Nanobody edits against dynein light chain roadblock-type 2

This site asks a binder to cover greasy side chains while satisfying the charges and exposed backbone around them. It spans helices, strands and loops of dynein light chain roadblock-type 2 from Cyprinodon, where aromatic residues lie close to both acids and bases.

Target sequence: MDGVEETLKRIESNASVAGTIVLNSEGVPIRSSFDSGTSSRYGREVSEITALARSAVRDLDPQNDLQLLCIRFNKREIIIGAENNCLLIVFKNLPE

Starting nanobody: QVQLVESGGGSAQPGGSLRLSCAVSGSNFRINSMGWFRQAPGKQRELVARIFSATGYINYADSVKGRFTISRDNGWNTVYLQSNSLKPEDSAVYYCNVVLQPGEGGPGDQYWGQGTQVTVSS

Here is the predicted structure of the unmutated complex.
Amino acid sequence: MDGVEETLKRIESNASVAGTIVLNSEGVPIRSSFDSGTSSRYGREVSEITALARSAVRDLDPQNDLQLLCIRFNKREIIIGAENNCLLIVFKNLPE
Amino acid sequence: QVQLVESGGGSAQPGGSLRLSCAVSGSNFRINSMGWFRQAPGKQRELVARIFSATGYINYADSVKGRFTISRDNGWNTVYLQSNSLKPEDSAVYYCNVVLQPGEGGPGDQYWGQGTQVTVSS
Repeated sequence: MDGVEETLKRIESNASVAGTIVLNSEGVPIRSSFDSGTSSRYGREVSEITALARSAVRDLDPQNDLQLLCIRFNKREIIIGAENNCLLIVFKNLPE
Repeated sequence: QVQLVESGGGSAQPGGSLRLSCAVSGSNFRINSMGWFRQAPGKQRELVARIFSATGYINYADSVKGRFTISRDNGWNTVYLQSNSLKPEDSAVYYCNVVLQPGEGGPGDQYWGQGTQVTVSS
């Protein structure tokens, strides 16, 4: 809890970070810098993609689990970290 | 599209105070976050304070906690920085930053002001 808060503060201090979302193991936002509607929509979409990526990793090596997923597109980046049965999602606008 | 105009900068003595303002103008915008960053000569731009509209969460840099207070008007058209107990190391160009609410497909756009100089004499 406290370590997560300090990590989020550090991430959100970067001007390129538009916001963050923390999802629990059921894909429900439990902390977010966005409004509730945006958080739910982004959380559902990320949960679905992450579940597929996790399944692929486990099919390739059943003794491993997904740790990080990065989706980069057209001046935007979504970084998804898996830790302690939660997902930390960082949304970035990349003007540079 | 939005435009940002900072004001309130200037000179202060150590221990003094300044109040910075940033007026946000434009059409059809909704704020996700507002904040202040600063840049001293030869250094990288660093966070001073940032407030998120959906939650009211405020992130202060450790170096300004207890001395600076960020606030905003009810309509999110102006963000303020009350800078108390100023030190020479607070001397920098202060930039207003705004991130708009995300659109249907992604994170919202980011905007910067032109900057306002704060100089604290030694």

Every structure here is computed, and each verdict on binding is a prediction from the modelled interface, not a measurement. Numbering is sequential along each chain and follows no antibody scheme. Edits are always in the binder, and each mutant is built on and compared with the incumbent, the best design so far.

Mutant 1. The edits, all in CDR3, are Q to F at position 101, P to L at 102 and P to G at 107. Q101 grazes target D35, P102 rests on target F34, T38 and Y42, and P107 lies against target F91. Predicted affinity for the target: worsened. The edits are dropped. No reliable pose emerges; losing both prolines may loosen the loop, but no edit can be blamed alone.

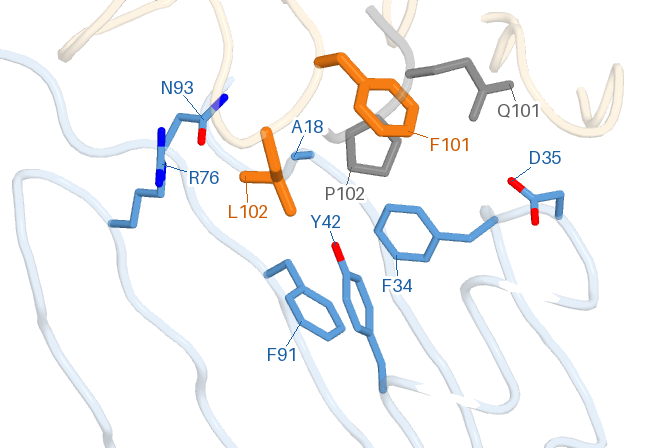
P to L at 102 and Q to F at 101 near target F34, D35 and Y42, with old side chains gray, new ones orange and target residues blue. These views use one predicted model apiece and draw its polar contacts as dashes; the discussion ignores those that don't recur across predictions.

Mutant 2. R to F at position 50 in CDR2 comes with P to W at 102. R50 hydrogen-bonds to the backbone of target E12 and V17, while P102 sits on the target's F34 patch. This variant is predicted to lose a great deal of affinity and is discarded. Its placement is uncertain. Phenylalanine cannot donate arginine's hydrogen bonds, a plausible cost, though the tryptophan may also matter.

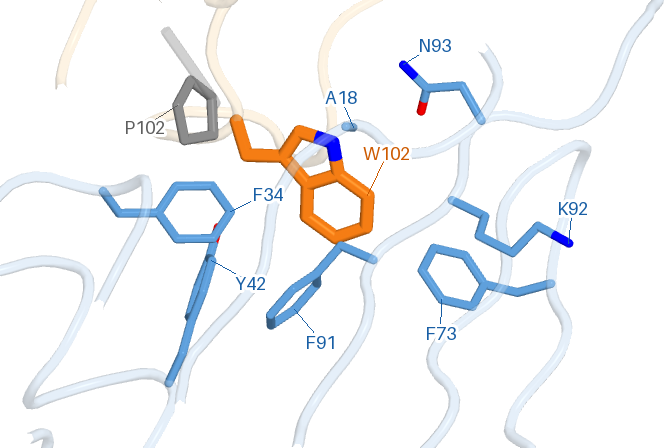
P to W at 102, with target F34, Y42, F73 and F91.

Mutant 3. The edit is Q to M at position 110 in CDR3, where glutamine hydrogen-bonds to the backbone of target A15. The model says this variant will gain affinity, and it becomes the incumbent. M110 settles against target A18 and N93. Nonpolar contact here apparently outweighs both the glutamine's bond and a lost bond from the binder's G108 backbone to target N93.

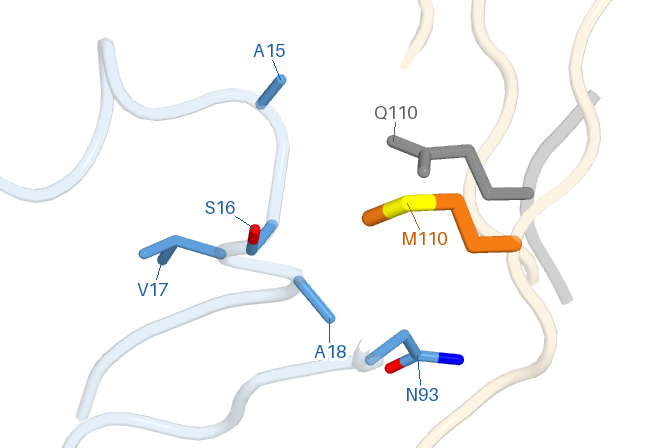
Q to M at 110, with target A15, A18 and N93.

Mutant 4. G to N at position 103 alters a CDR3 residue that only brushes target R41. Following the edit, the complex shows essentially unchanged predicted binding, and the incumbent stays. N103 finds no lasting partner, which probably explains the indifference.

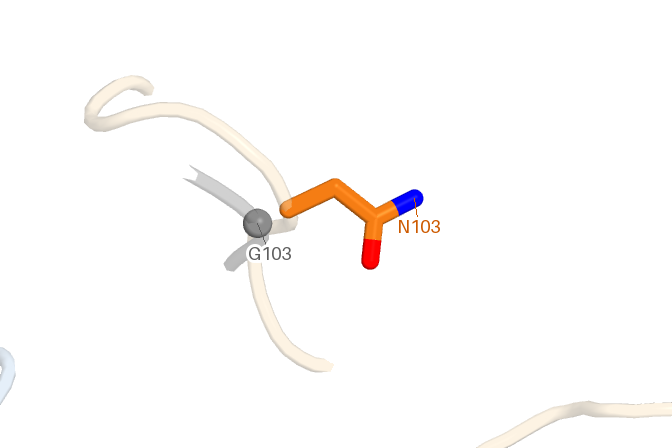
G to N at 103, with no target residue near enough to draw.

Mutant 5. M to F at position 110 replaces the side chain lying on target A18 and N93. The modelled interaction suffers, so methionine is retained. F110 keeps those neighbors and also reaches target S16 and V17. Wider contact does not ensure a better fit; a rigid ring may adapt to this surface less well than a flexible chain.

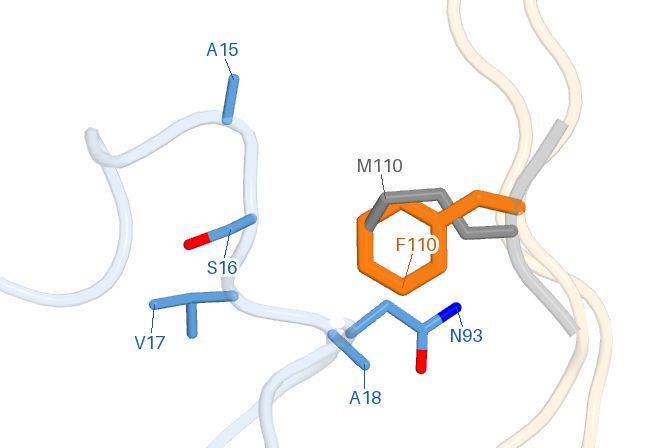
M to F at 110, with target S16, V17, A18 and N93.

Mutant 6. The edit is N to E at position 59 in CDR2. N59 leans on target K9 and hydrogen-bonds to its backbone. Predicted affinity: much worsened, and the edit is rejected. The model cannot place this mutant confidently. Glutamate lacks the amide's donor group and would bring negative charge near target E12, either of which could be responsible.

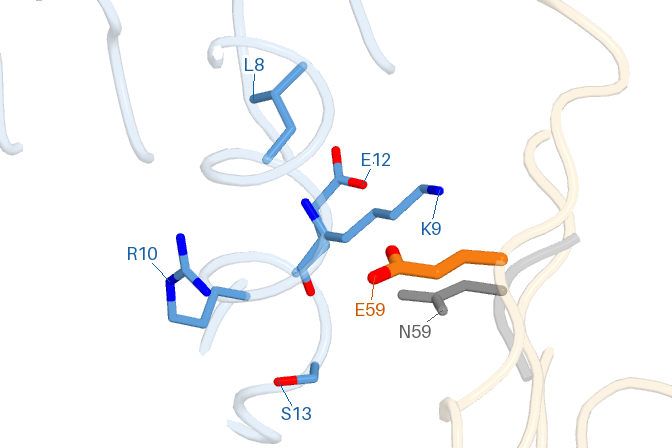
N to E at 59, with target K9, E12 and S13.

Mutant 7. Y to R at position 57 in CDR2 joins E to G at 104 and G to W at 106 in CDR3. Y57 skims target K9, E12 and R31, E104 has no stable contact, and the G106 backbone hydrogen-bonds to target Y42. The variant gains predicted affinity, and all three edits carry forward. R57 forms a salt bridge with target E12, and G104 just reaches target R41. W106 keeps the backbone bond and covers target F73 and I78. Binder N59 shifts its hydrogen bond from target K9 to E12. Charge pairing and hydrophobic burial are both plausible contributors.

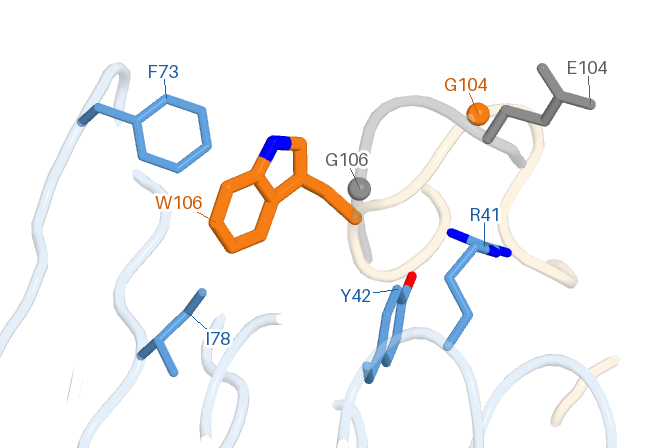
G to W at 106 and E to G at 104, with target R41, Y42, F73 and I78.

Mutant 8. The edits are R to K at position 50 and N to S at 59. R50 bonds to the backbone of target E12 and V17, and N59 to target E12. The variant is expected to lose affinity and is set aside. K50 holds only the E12 backbone, while S59 barely reaches target K9. Charge alone may not replace arginine's branched donor group, and serine may be too short.

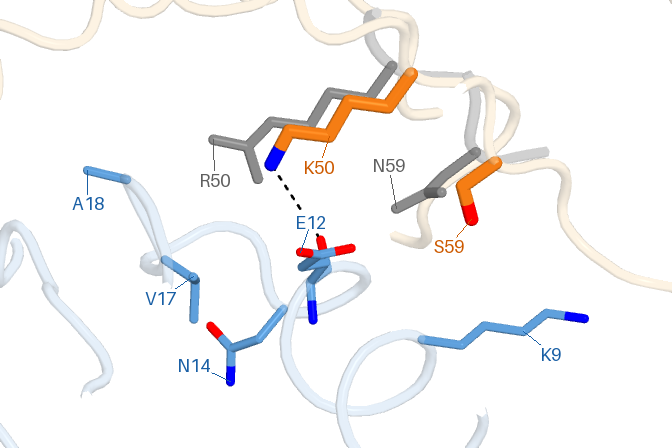
R to K at 50 and N to S at 59, with target K9, E12 and V17.

Mutant 9. R to Y at position 57 accompanies G to R at 108. R57 pairs with target E12, and the G108 backbone again bonds to target N93 in this incumbent. Following these edits, the complex shows severely impaired predicted binding, and neither is kept. Y57 merely grazes target E12 and R31, while R108 presses against the like-charged target R76. Binder N59 loses its bond to target E12, and binder D109 its salt bridge to target R76. Disrupted charge pairing in both regions is the likely cause.

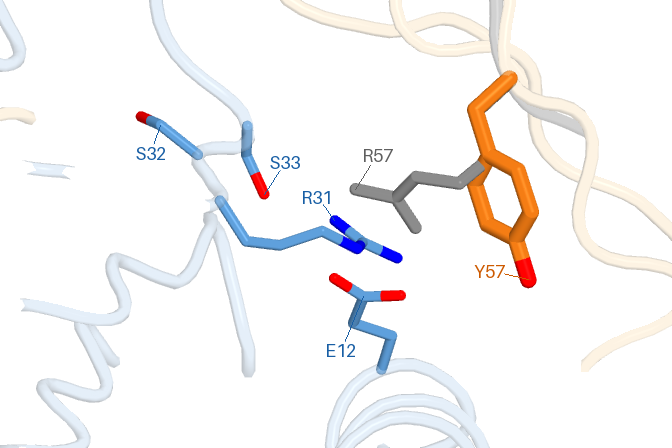
R to Y at 57, with target E12, R31 and S33.

Mutant 10. The edits are S to A at position 53 in CDR2 and L to V at 100 in CDR3, neither in steady touch with the target. The predicted interaction benefits, making this the incumbent. The new residues also make no lasting contact. Elsewhere, binder R50 gains a bond to the target A18 backbone, Q101 bonds to target T38 and W106 meets target R76, while the P107 backbone loses a bond to target R76. The effect seems indirect, perhaps through loop shape.

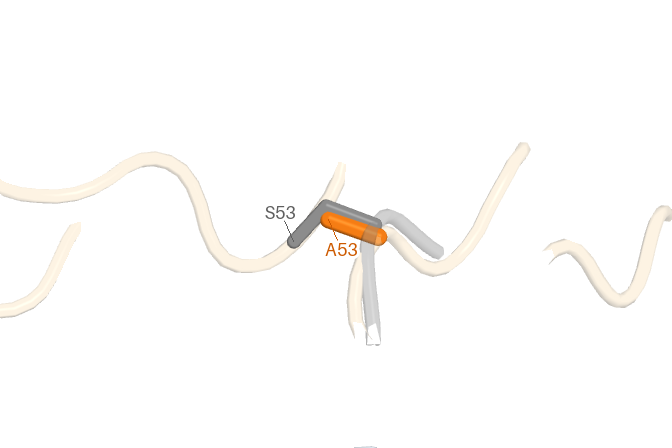
S to A at 53, with no target residue within drawing range.

Mutant 11. F to Y at position 52 in CDR2 comes with G to R at 104. F52 lies on target E12 and S33, and the G104 backbone bonds to target R41. Predicted affinity: about maintained, so the incumbent stands. Y52 keeps the packing and adds a hydrogen bond to target E12. R104 keeps the backbone bond but puts positive charge beside target R41, and binder R50 lets go of target A18. Gains and costs may cancel.

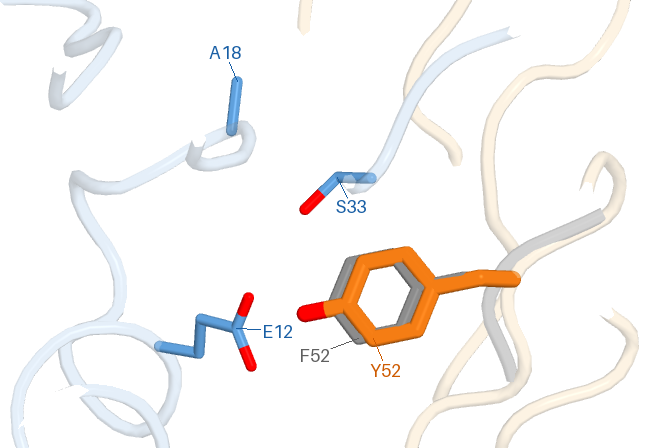
F to Y at 52, with target E12 and S33.

Mutant 12. The edit is M to N at position 110, where methionine now spans target S16, V17, A18 and N93. This variant loses predicted affinity and is not kept. N110 bonds to the target A15 backbone, as glutamine did. Binder W106 gains a bond to target N93, and P107 leaves target T38. Again, an amide seems a poor substitute for methionine's packing.

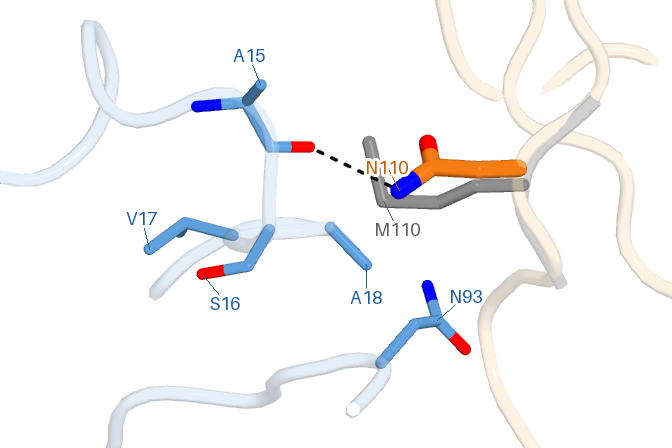
M to N at 110, with target A15, S16, V17, A18 and N93.

Mutant 13. The edits are F to V at position 52, P to S at 107 and G to D at 108. F52 covers target E12 and S33, P107 nests among target F34, T38, Y42 and F91, and G108 now only skirts target A18 and N93. By prediction, the variant will lose much of its affinity, and it is dropped. No trustworthy pose results. Removing both rings probably sacrifices packing, though the aspartate's share is unknown.

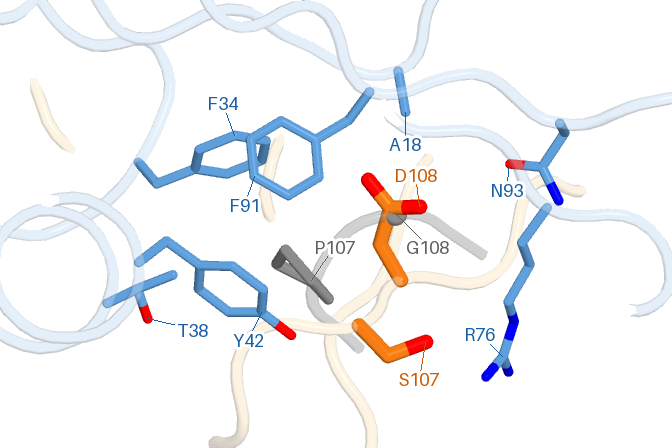
P to S at 107 and G to D at 108, laid onto the earlier design's pose, with target F34, Y42, F91 and N93.

Mutant 14. G to E at position 104, G to I at 105 and P to W at 107 are made together. The G104 backbone bonds to target R41, G105 brushes target R41 and Y42, and P107 occupies the aromatic patch. Following the edits, modelled binding is impaired, and the incumbent remains. E104 has no steady partner, and I105 hardly meets target Y42. W107 spreads over target A18, F34, F73, R76, I78 and F91 and bonds to target Y42 and N93. However, binder W106 loses target F73, Q101 loses target T38 and M110 loses target S16. The new tryptophan may displace its neighbors, or the glycines may be needed for the turn.

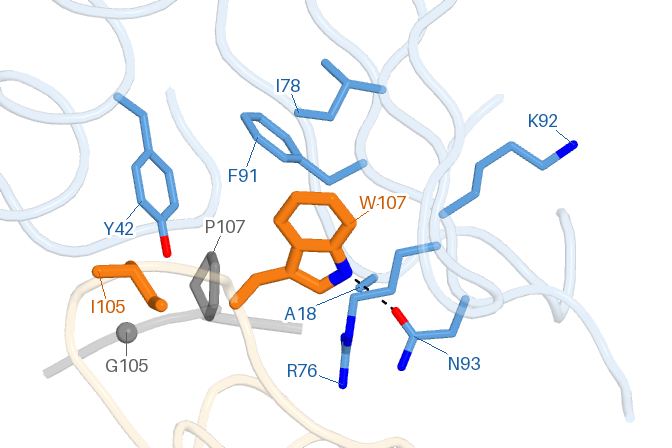
P to W at 107 and G to I at 105, with target Y42, R76, I78 and F91.

Mutant 15. The edits are F to Y at position 52, R to H at 57 and M to Y at 110. F52 rests on target E12 and S33, R57 pairs with target E12, and M110 covers target S16 to A18 and N93. The predicted interaction suffers badly, and all are rejected. Y52 bonds to target E12, but H57 has no stable contact. Y110 shifts toward target A15 and bonds to its backbone. Binder R50 releases target V17 and A18, and A54 leaves target F34. Since Y52 appears in a neutral mutant, suspicion falls more on the lost salt bridge and the ring at 110.

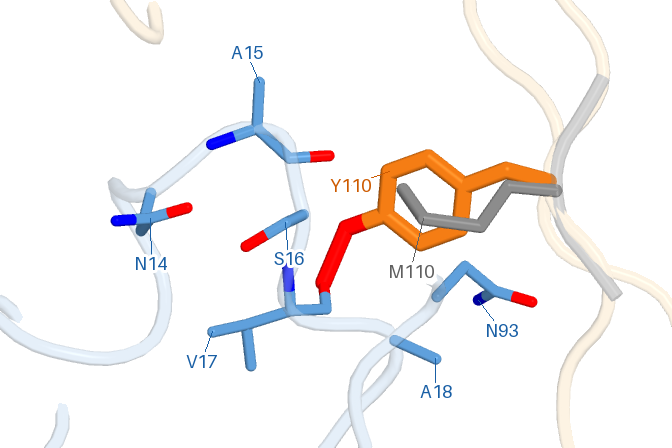
M to Y at 110, with target A15, S16 and N93.

Mutant 16. In CDR1, R to G at position 30 joins N to S at 32. R30 forms a salt bridge with target D35, and N32 lies against target F34. Predicted affinity: worsened, and both edits are dropped. G30 makes no steady contact, while S32 bonds to the target S33 backbone. Binder A54 leaves target F34, and P102 replaces Q101 and P107 at target T38. The lost charge pair and reduced cover of target F34 may both count.

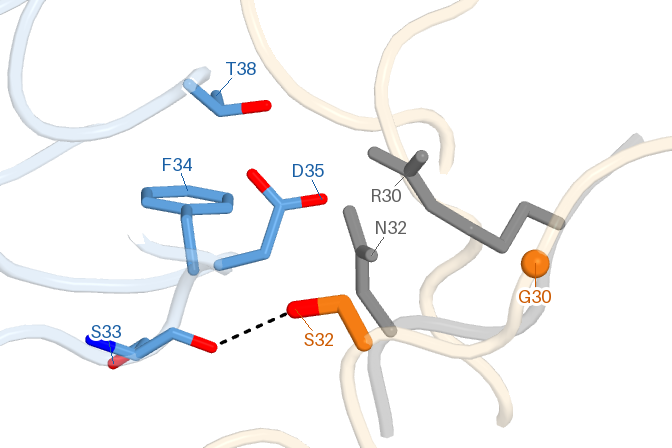
N to S at 32 and R to G at 30, with target S33, F34, D35 and T38.

Mutant 17. The edits are S to A at position 33 in CDR1 and P to F at 102. Neither old residue contacts the target steadily in the incumbent. The variant is predicted to gain affinity, and both edits are kept. The replacements make no stable contact either. Binder W106 gains packing on target Y42, and R50 loses its bond to target A18. These contacts do not clearly explain the gain.

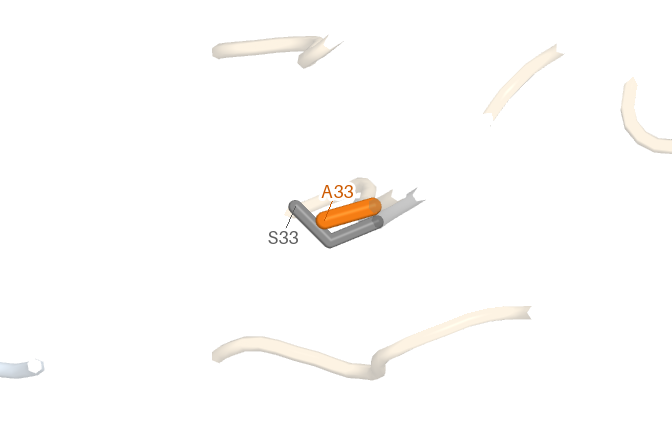
S to A at 33, with no target residue close enough to show.

Mutant 17 is the best design overall, with a confidently modelled interface and far better predicted binding than the start. It carries the edits of mutants 3, 7, 10 and 17.

Final nanobody: QVQLVESGGGSAQPGGSLRLSCAVSGSNFRINAMGWFRQAPGKQRELVARIFAATGRINYADSVKGRFTISRDNGWNTVYLQSNSLKPEDSAVYYCNVVVQFGGGWPGDMYWGQGTQVTVSS

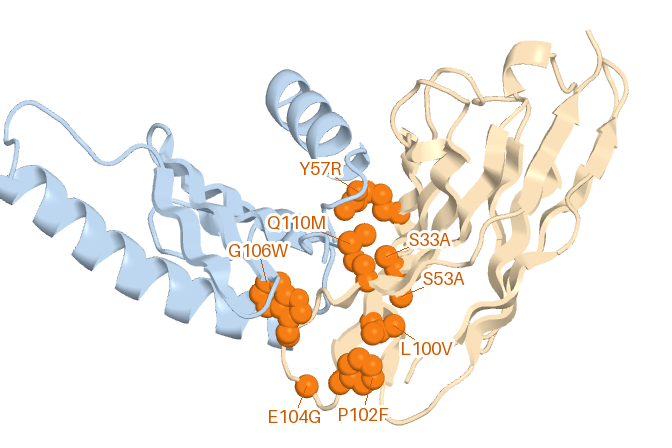
The final complex, with the target pale blue, the binder pale orange and side chains that differ from the start as orange spheres.

The predictions favor hydrogen-bond donors and positive charge around target E12: binder R50 for the nearby backbone, R57 for the salt bridge and a neutral amide at 59, with an aromatic ring at 52 alongside. Binder R30 pairs with target D35, and D109 with target R76. On the hydrophobic surface, they favor W106 across target Y42, F73, I78 and F91, beside a compact P107 on target F34, T38, Y42 and F91. Position 110 has the clearest evidence from single edits: flexible, nonpolar methionine over target S16 to A18 and N93 outperforms glutamine, asparagine and phenylalanine.

The predictions disfavor glutamate at 59 and amides or rings at 110. On the weaker evidence of combined edits, they also argue against replacing the arginines at 30, 50 and 57, placing positive charge beside target R76, or exchanging P107 for a looser or bulkier residue. Extra contacts alone do not ensure better predicted binding, and residues that never steadily touch the target can still matter.